User: How can a binder cover a hydrophobic sheet bordered by glutamates while satisfying an exposed strand's backbone hydrogen bonds? The target is a predicted Lrp/AsnC family transcription regulator from Thermococci.

Target sequence: MIEAIVLIVVKPGNEEKVYQEIIKDPRVKEAYRVYGEYDIIIRIEVPSIEELDRFHDEVLRKIKDIELTETLIASSYRR

Starting 69-residue minibinder: GMERVAYEQYEEVRRERPGLELLAALGLIKSSGRPIILLLFRSKRTGRVVLAVLVDADENVYEWEAYYQ

Advisor: The starting design pairs its fourth strand with that exposed strand and lays nonpolar side chains across the sheet. Every structure and effect here is computed, not measured.

User: Binder Val49, in a loop, rests against target Leu7 and Tyr38. Does Val49Leu make the binder stick better?

Advisor: No, predicted binding worsens, so the starting design remains the baseline. No reliable bound arrangement emerges; perhaps the longer leucine fits this spot poorly.

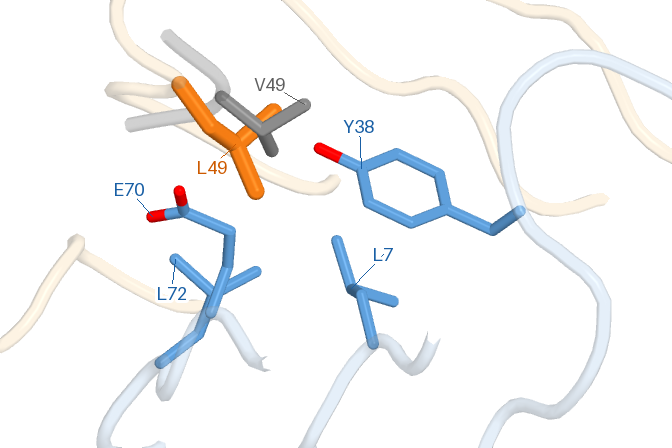
Val49Leu, with the old side chain gray, the new one orange, and target Leu7, Tyr38, Glu70 and Leu72 blue. In every panel, a dashed line is a polar contact in that particular model; the discussion ignores those that don't recur across predictions.

User: On binder strand 4, Tyr62 has no steady contact, while Glu65 pairs its backbone with target Ile73 and touches Ser75. Does Tyr62Arg + Glu65Ala improve or worsen binding?

Advisor: It greatly worsens predicted binding, leaving no dependable placement. Alanine keeps the backbone groups but may destabilize the strand, though either edit could be responsible.

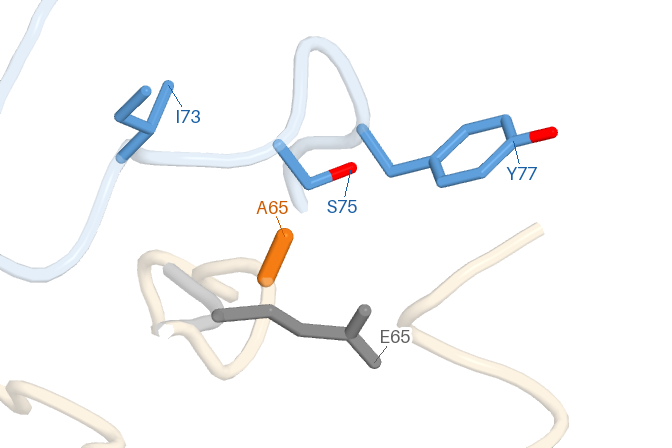
Glu65Ala beside target Ile73, Ser75 and Tyr77.

User: Leu28, on binder strand 1, lies against target Tyr32. Should I prioritize Leu28Asn?

Advisor: No, predicted binding falls. The binder's position becomes uncertain, plausibly because a polar amide covers an aromatic ring less well than leucine.

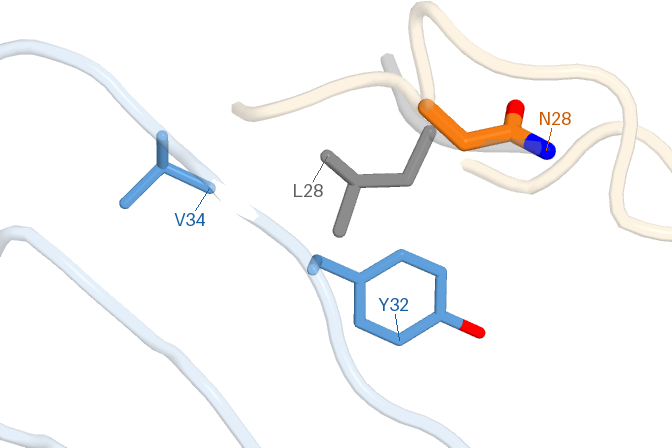
Leu28Asn overlaid on the earlier pose, near target Tyr32 and Val34.

User: Leu51, on binder strand 3, grazes target Leu72, and Ala66, on binder strand 4, grazes target Thr71 and Leu72. How does Leu51Ile + Ala66Trp alter recognition?

Advisor: Predicted recognition worsens, and no convincing complex forms. Tryptophan may crowd the paired strands, but its effect is not isolated.

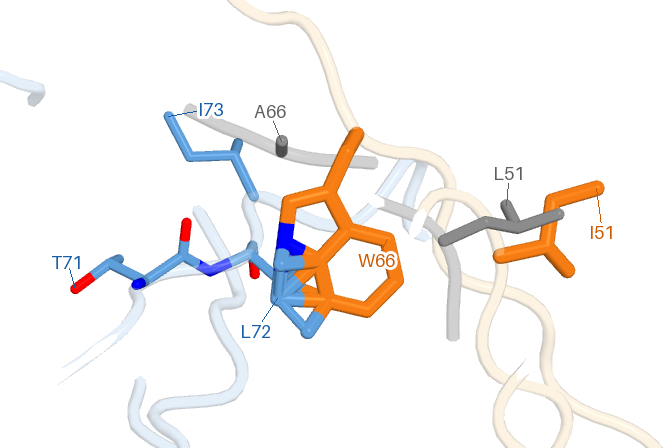
Leu51Ile + Ala66Trp beside target Thr71, Leu72 and Ile73.

User: Ile29, on binder strand 1, brushes target Tyr32. Is Ile29Leu predicted to strengthen or weaken binding?

Advisor: Neither; predicted binding stays about the same, and the baseline stands. Leucine makes the same glancing contact, although binder Tyr67 stops packing against target Thr71. This marginal position seems to accept either isomer.

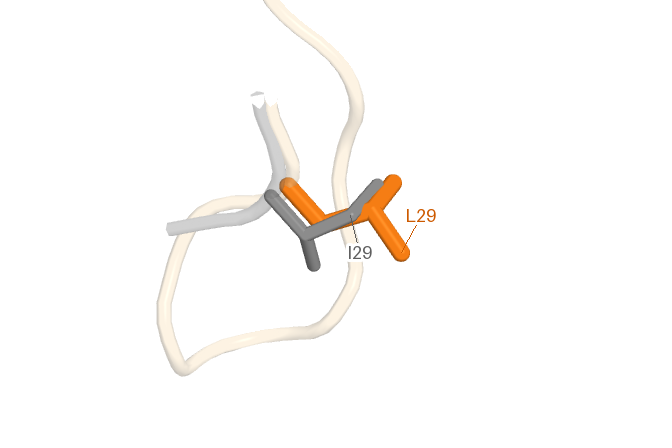
Ile29Leu, with no target residue close enough to draw.

User: Met2, in binder helix 1, has no lasting contact, and Leu23, on binder strand 1, leans on target Glu37. Does Met2Ile + Leu23Ala improve the hold?

Advisor: No, predicted binding stays roughly level, and neither edit is kept. Ile2 has no steady partner and Ala23 scarcely reaches target Glu37, suggesting that leucine's contact there contributes little.

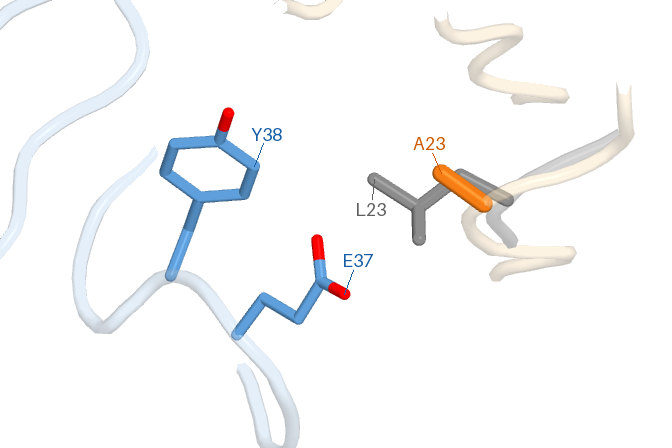
Leu23Ala near target Glu37 and Tyr38.

User: Trp64, on binder strand 4, spreads over target Glu3, Ala4, Ile5, Leu72, Ile73 and Ala74. Does Trp64Asn help or hurt?

Advisor: It improves predicted binding and becomes the baseline. Asparagine gives up target Glu3 and Ala4, keeps the other partners, and hydrogen bonds to the target Ala74 backbone. Binder Val61 also leaves target Arg79. The new bond may outweigh the lost packing, or tryptophan may be an awkward fit.

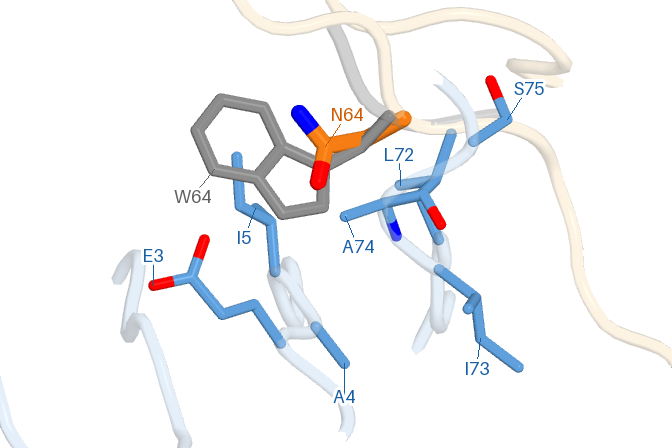
Trp64Asn among target Glu3, Ile5, Leu72, Ile73 and Ala74.

User: Ala52, on binder strand 3, skims target Ile5 and Leu72, while binder Tyr62 now rests on target Tyr77. Is Ala52Trp + Tyr62Arg worth prioritizing?

Advisor: No, predicted binding falls sharply. The binder shifts, with Trp52 against target Tyr32 and Ile41, and Arg62 forming a salt bridge with target Glu37. Binder Leu40 loses target Leu7 and Tyr38, and binder Leu23 loses target Glu37. The new contacts apparently cannot repay the displacement, which either edit might cause.

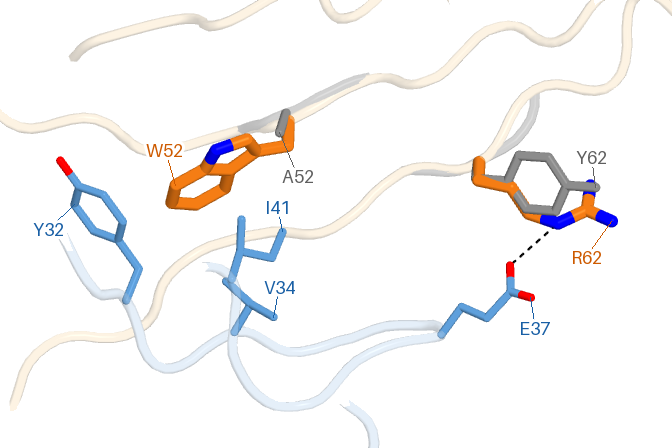
Ala52Trp + Tyr62Arg near target Tyr32, Glu37 and Ile41, with the old binder overlaid on the new pose.

User: Val50, on binder strand 3, just reaches target Leu72, and binder Asn64 contacts target Ile5, Leu72, Ile73 and Ala74. What does Val50Trp + Asn64Tyr do to recognition?

Advisor: Predicted recognition improves greatly, and both edits enter the baseline. Tyr64 keeps those partners, trading the bond to target Ala74 for packing and a hydrogen bond with target Glu3. Trp50 only grazes target Leu72, while binder Ser31 gains a hydrogen bond to target Glu30. A ring with a polar tip plausibly suits this hydrophobic patch and its acidic rim, though this design alone cannot divide the credit.

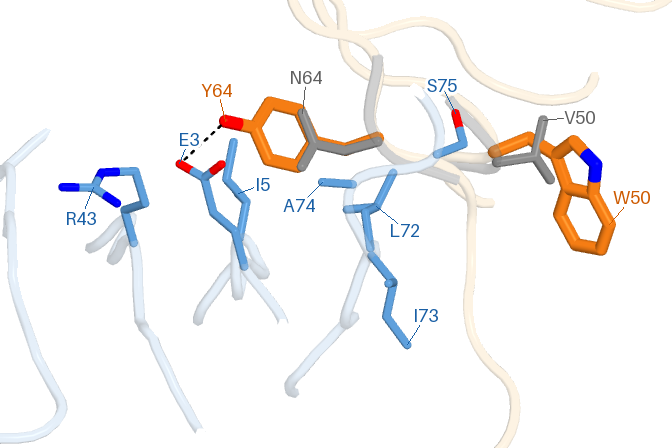
Val50Trp + Asn64Tyr with target Glu3, Ile5, Leu72, Ile73 and Ala74.

User: Gln9, in binder helix 1, lacks a steady contact. Binder Val49 now touches target Leu7, Tyr38 and Leu72, and its backbone bonds to target Glu70. Would Gln9Ile + Val49Thr strengthen or weaken binding?

Advisor: It is predicted to strengthen binding, so both edits carry forward. Thr49 retains the backbone bond and the packing on target Leu7 and Leu72, adding hydrogen bonds to target Tyr38 and Glu70. Binder Asn60 and Val61 gain contacts with target Tyr77 and Arg78, respectively. Ile9 has no steady partner, so threonine, with valine's shape and a hydroxyl, is the likelier but unproven cause.

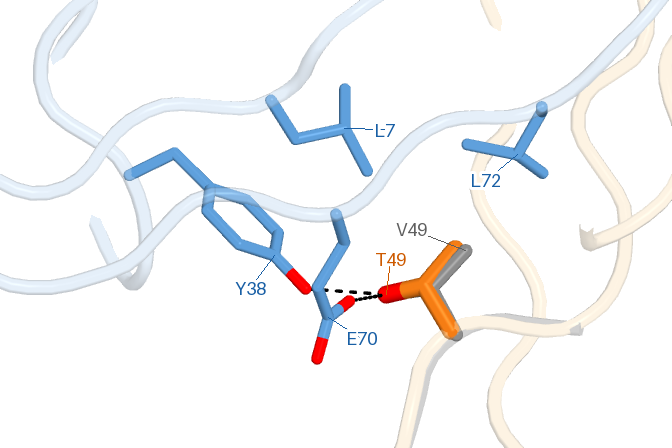
Val49Thr among target Leu7, Tyr38, Glu70 and Leu72.

User: Binder Trp50 lightly touches target Leu72. Does reverting it with Trp50Val make the binder stick better?

Advisor: No, predicted binding stays roughly where it is, and the baseline keeps Trp50. Valine touches just as lightly, though polar links from binder Glu12, Thr49 and Glu63 to target Arg78, Glu70 and Ser76, respectively, drop out. Tryptophan looks dispensable, which points to Asn64Tyr as the source of the earlier large gain.

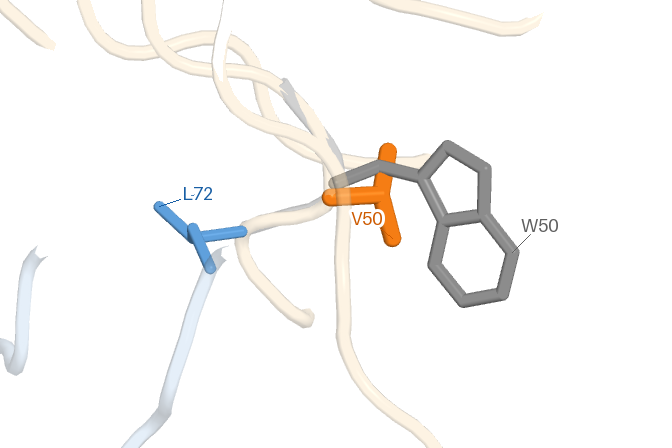
Trp50Val beside target Leu72.

User: Leu38, on binder strand 2, sits against target Ile41, and Tyr68, in a binder loop, brushes target Glu70. Is binding better or worse with Leu38Val + Tyr68Asn?

Advisor: It is predicted to be far worse. Neither new residue holds a contact, and binder Ser31 loses its bonds to target Glu30. Gains by binder Leu28, Lys30 and Ile36 do not compensate. Valine may be too short to reach target Ile41, but Tyr68Asn could also contribute.

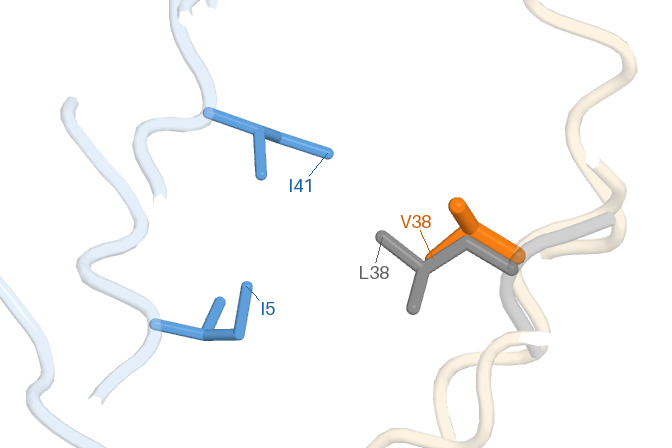
Leu38Val near target Ile5 and Ile41.

User: Leu26, on binder strand 1, skims target Val34 and Ile41. Binder Tyr64 bonds to target Glu3 and covers the patch around target Ile5. Should Leu26Lys + Tyr64Arg be a priority?

Advisor: No, predicted binding drops steeply, with no trustworthy bound arrangement. Both edits bring charge near hydrophobic surface, where shedding water is probably costly, and their effects cannot be separated.

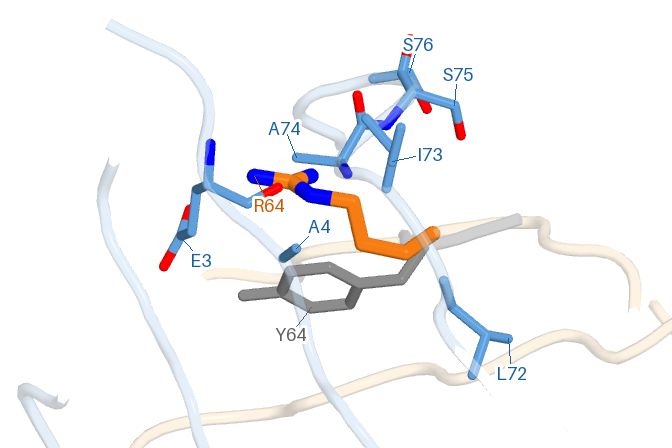
Tyr64Arg overlaid on the earlier pose, near target Glu3, Leu72, Ile73 and Ala74.

User: Ser31, in a binder loop, hydrogen bonds to target Glu30. Glu63, on binder strand 4, pairs its backbone with target Ser75 and Ser76, and its side chain engages target Ser76 and Arg78. How does Ser31Ala + Glu63Ser affect recognition?

Advisor: Predicted recognition worsens greatly, and the binder cannot be placed with confidence. Removing both the Ser31 hydroxyl and the Glu63 salt bridge may loosen two separate anchors, though their shares are unknown.

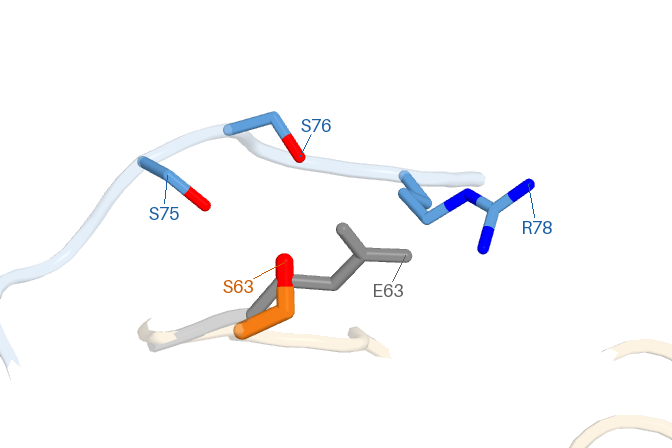
Glu63Ser overlaid on the earlier pose, beside target Ser75, Ser76 and Arg78.

User: Glu12, in binder helix 1, forms a salt bridge with target Arg78, and binder Ala66 grazes target Thr71 and Leu72. Is Glu12Lys + Ala66Ile expected to strengthen or weaken binding?

Advisor: It is predicted to weaken it. Lys12 has no steady partner, and Ile66 adds no real packing. Binder Asn60 leaves target Tyr77, and binder Val61 loses its backbone bond to target Arg78. Charge reversal may repel that arginine, although bulk at binder position 66 could also matter.

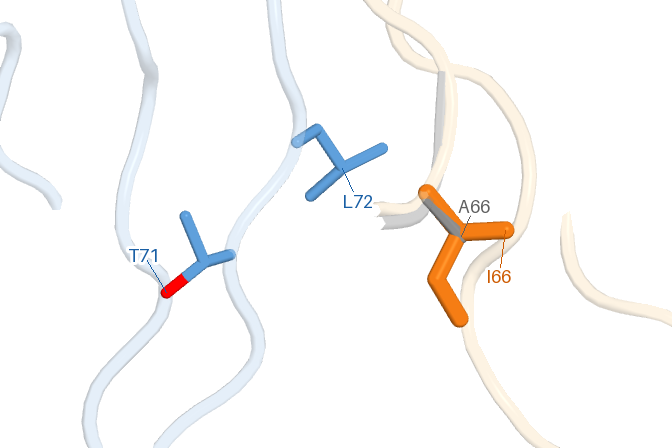
Ala66Ile beside target Thr71 and Leu72.

User: On binder strand 1, Leu23 now contacts target Glu37 and Tyr38, and Lys30 lies against target Glu30. Does Leu23Ala + Lys30Glu give a better hold?

Advisor: No, predicted binding is about the same, so the baseline stays. Ala23 hardly reaches target Glu37, and binder Glu30 still touches target Glu30 despite their like charges. Binder Arg42 gains a salt bridge to target Glu37, perhaps offsetting contacts lost by binder Asn60, Val61 and Glu63.

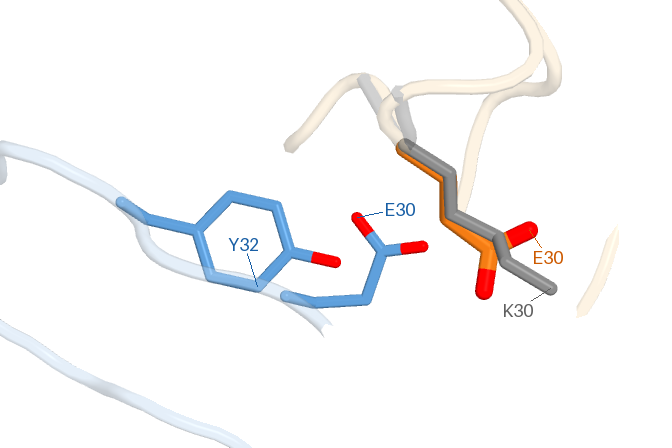
Lys30Glu near target Glu30 and Tyr32.

User: Which design is best overall, and what does this target want?

Advisor: The best carries Gln9Ile + Val49Thr + Val50Trp + Trp64Tyr. Its interface is confidently modelled, and its predicted binding is far better than the starting design's.

Final sequence: GMERVAYEIYEEVRRERPGLELLAALGLIKSSGRPIILLLFRSKRTGRTWLAVLVDADENVYEYEAYYQ

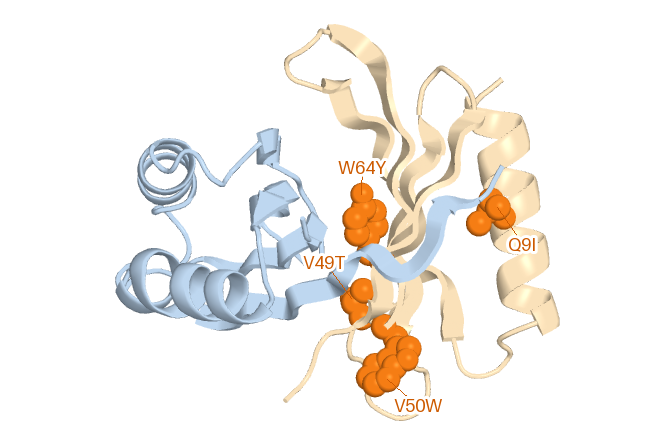
The whole final complex, with the target pale blue, the binder pale orange, and side chains that differ from the start as orange spheres.

The predictions favor backbone pairing from binder Val61, Glu63, Glu65 and Tyr67 along the target strand from Thr71 to Arg78. Binder Leu28, Leu38 and Leu40 cover the sheet, while Tyr67 also reaches target Ile49, Leu52 and Asp53.

Where nonpolar surface meets an acidic rim, they favor side chains that both pack and hydrogen bond: tyrosine at binder position 64 and, probably, compact threonine at 49. They also favor keeping binder Ser31 beside target Glu30, and acidic residues at binder positions 12 and 63 near target Arg78, though that evidence comes from paired edits.

Binder positions 2, 23, 29, 30 and 50 tolerate the substitutions tried. The predictions disfavor leucine at 49 and asparagine at 28. With less certainty about individual edits, they also disfavor shortening Leu38, alanine at 65, bulk at 52 or 66, and positive charge at 12, 26, 62 or 64.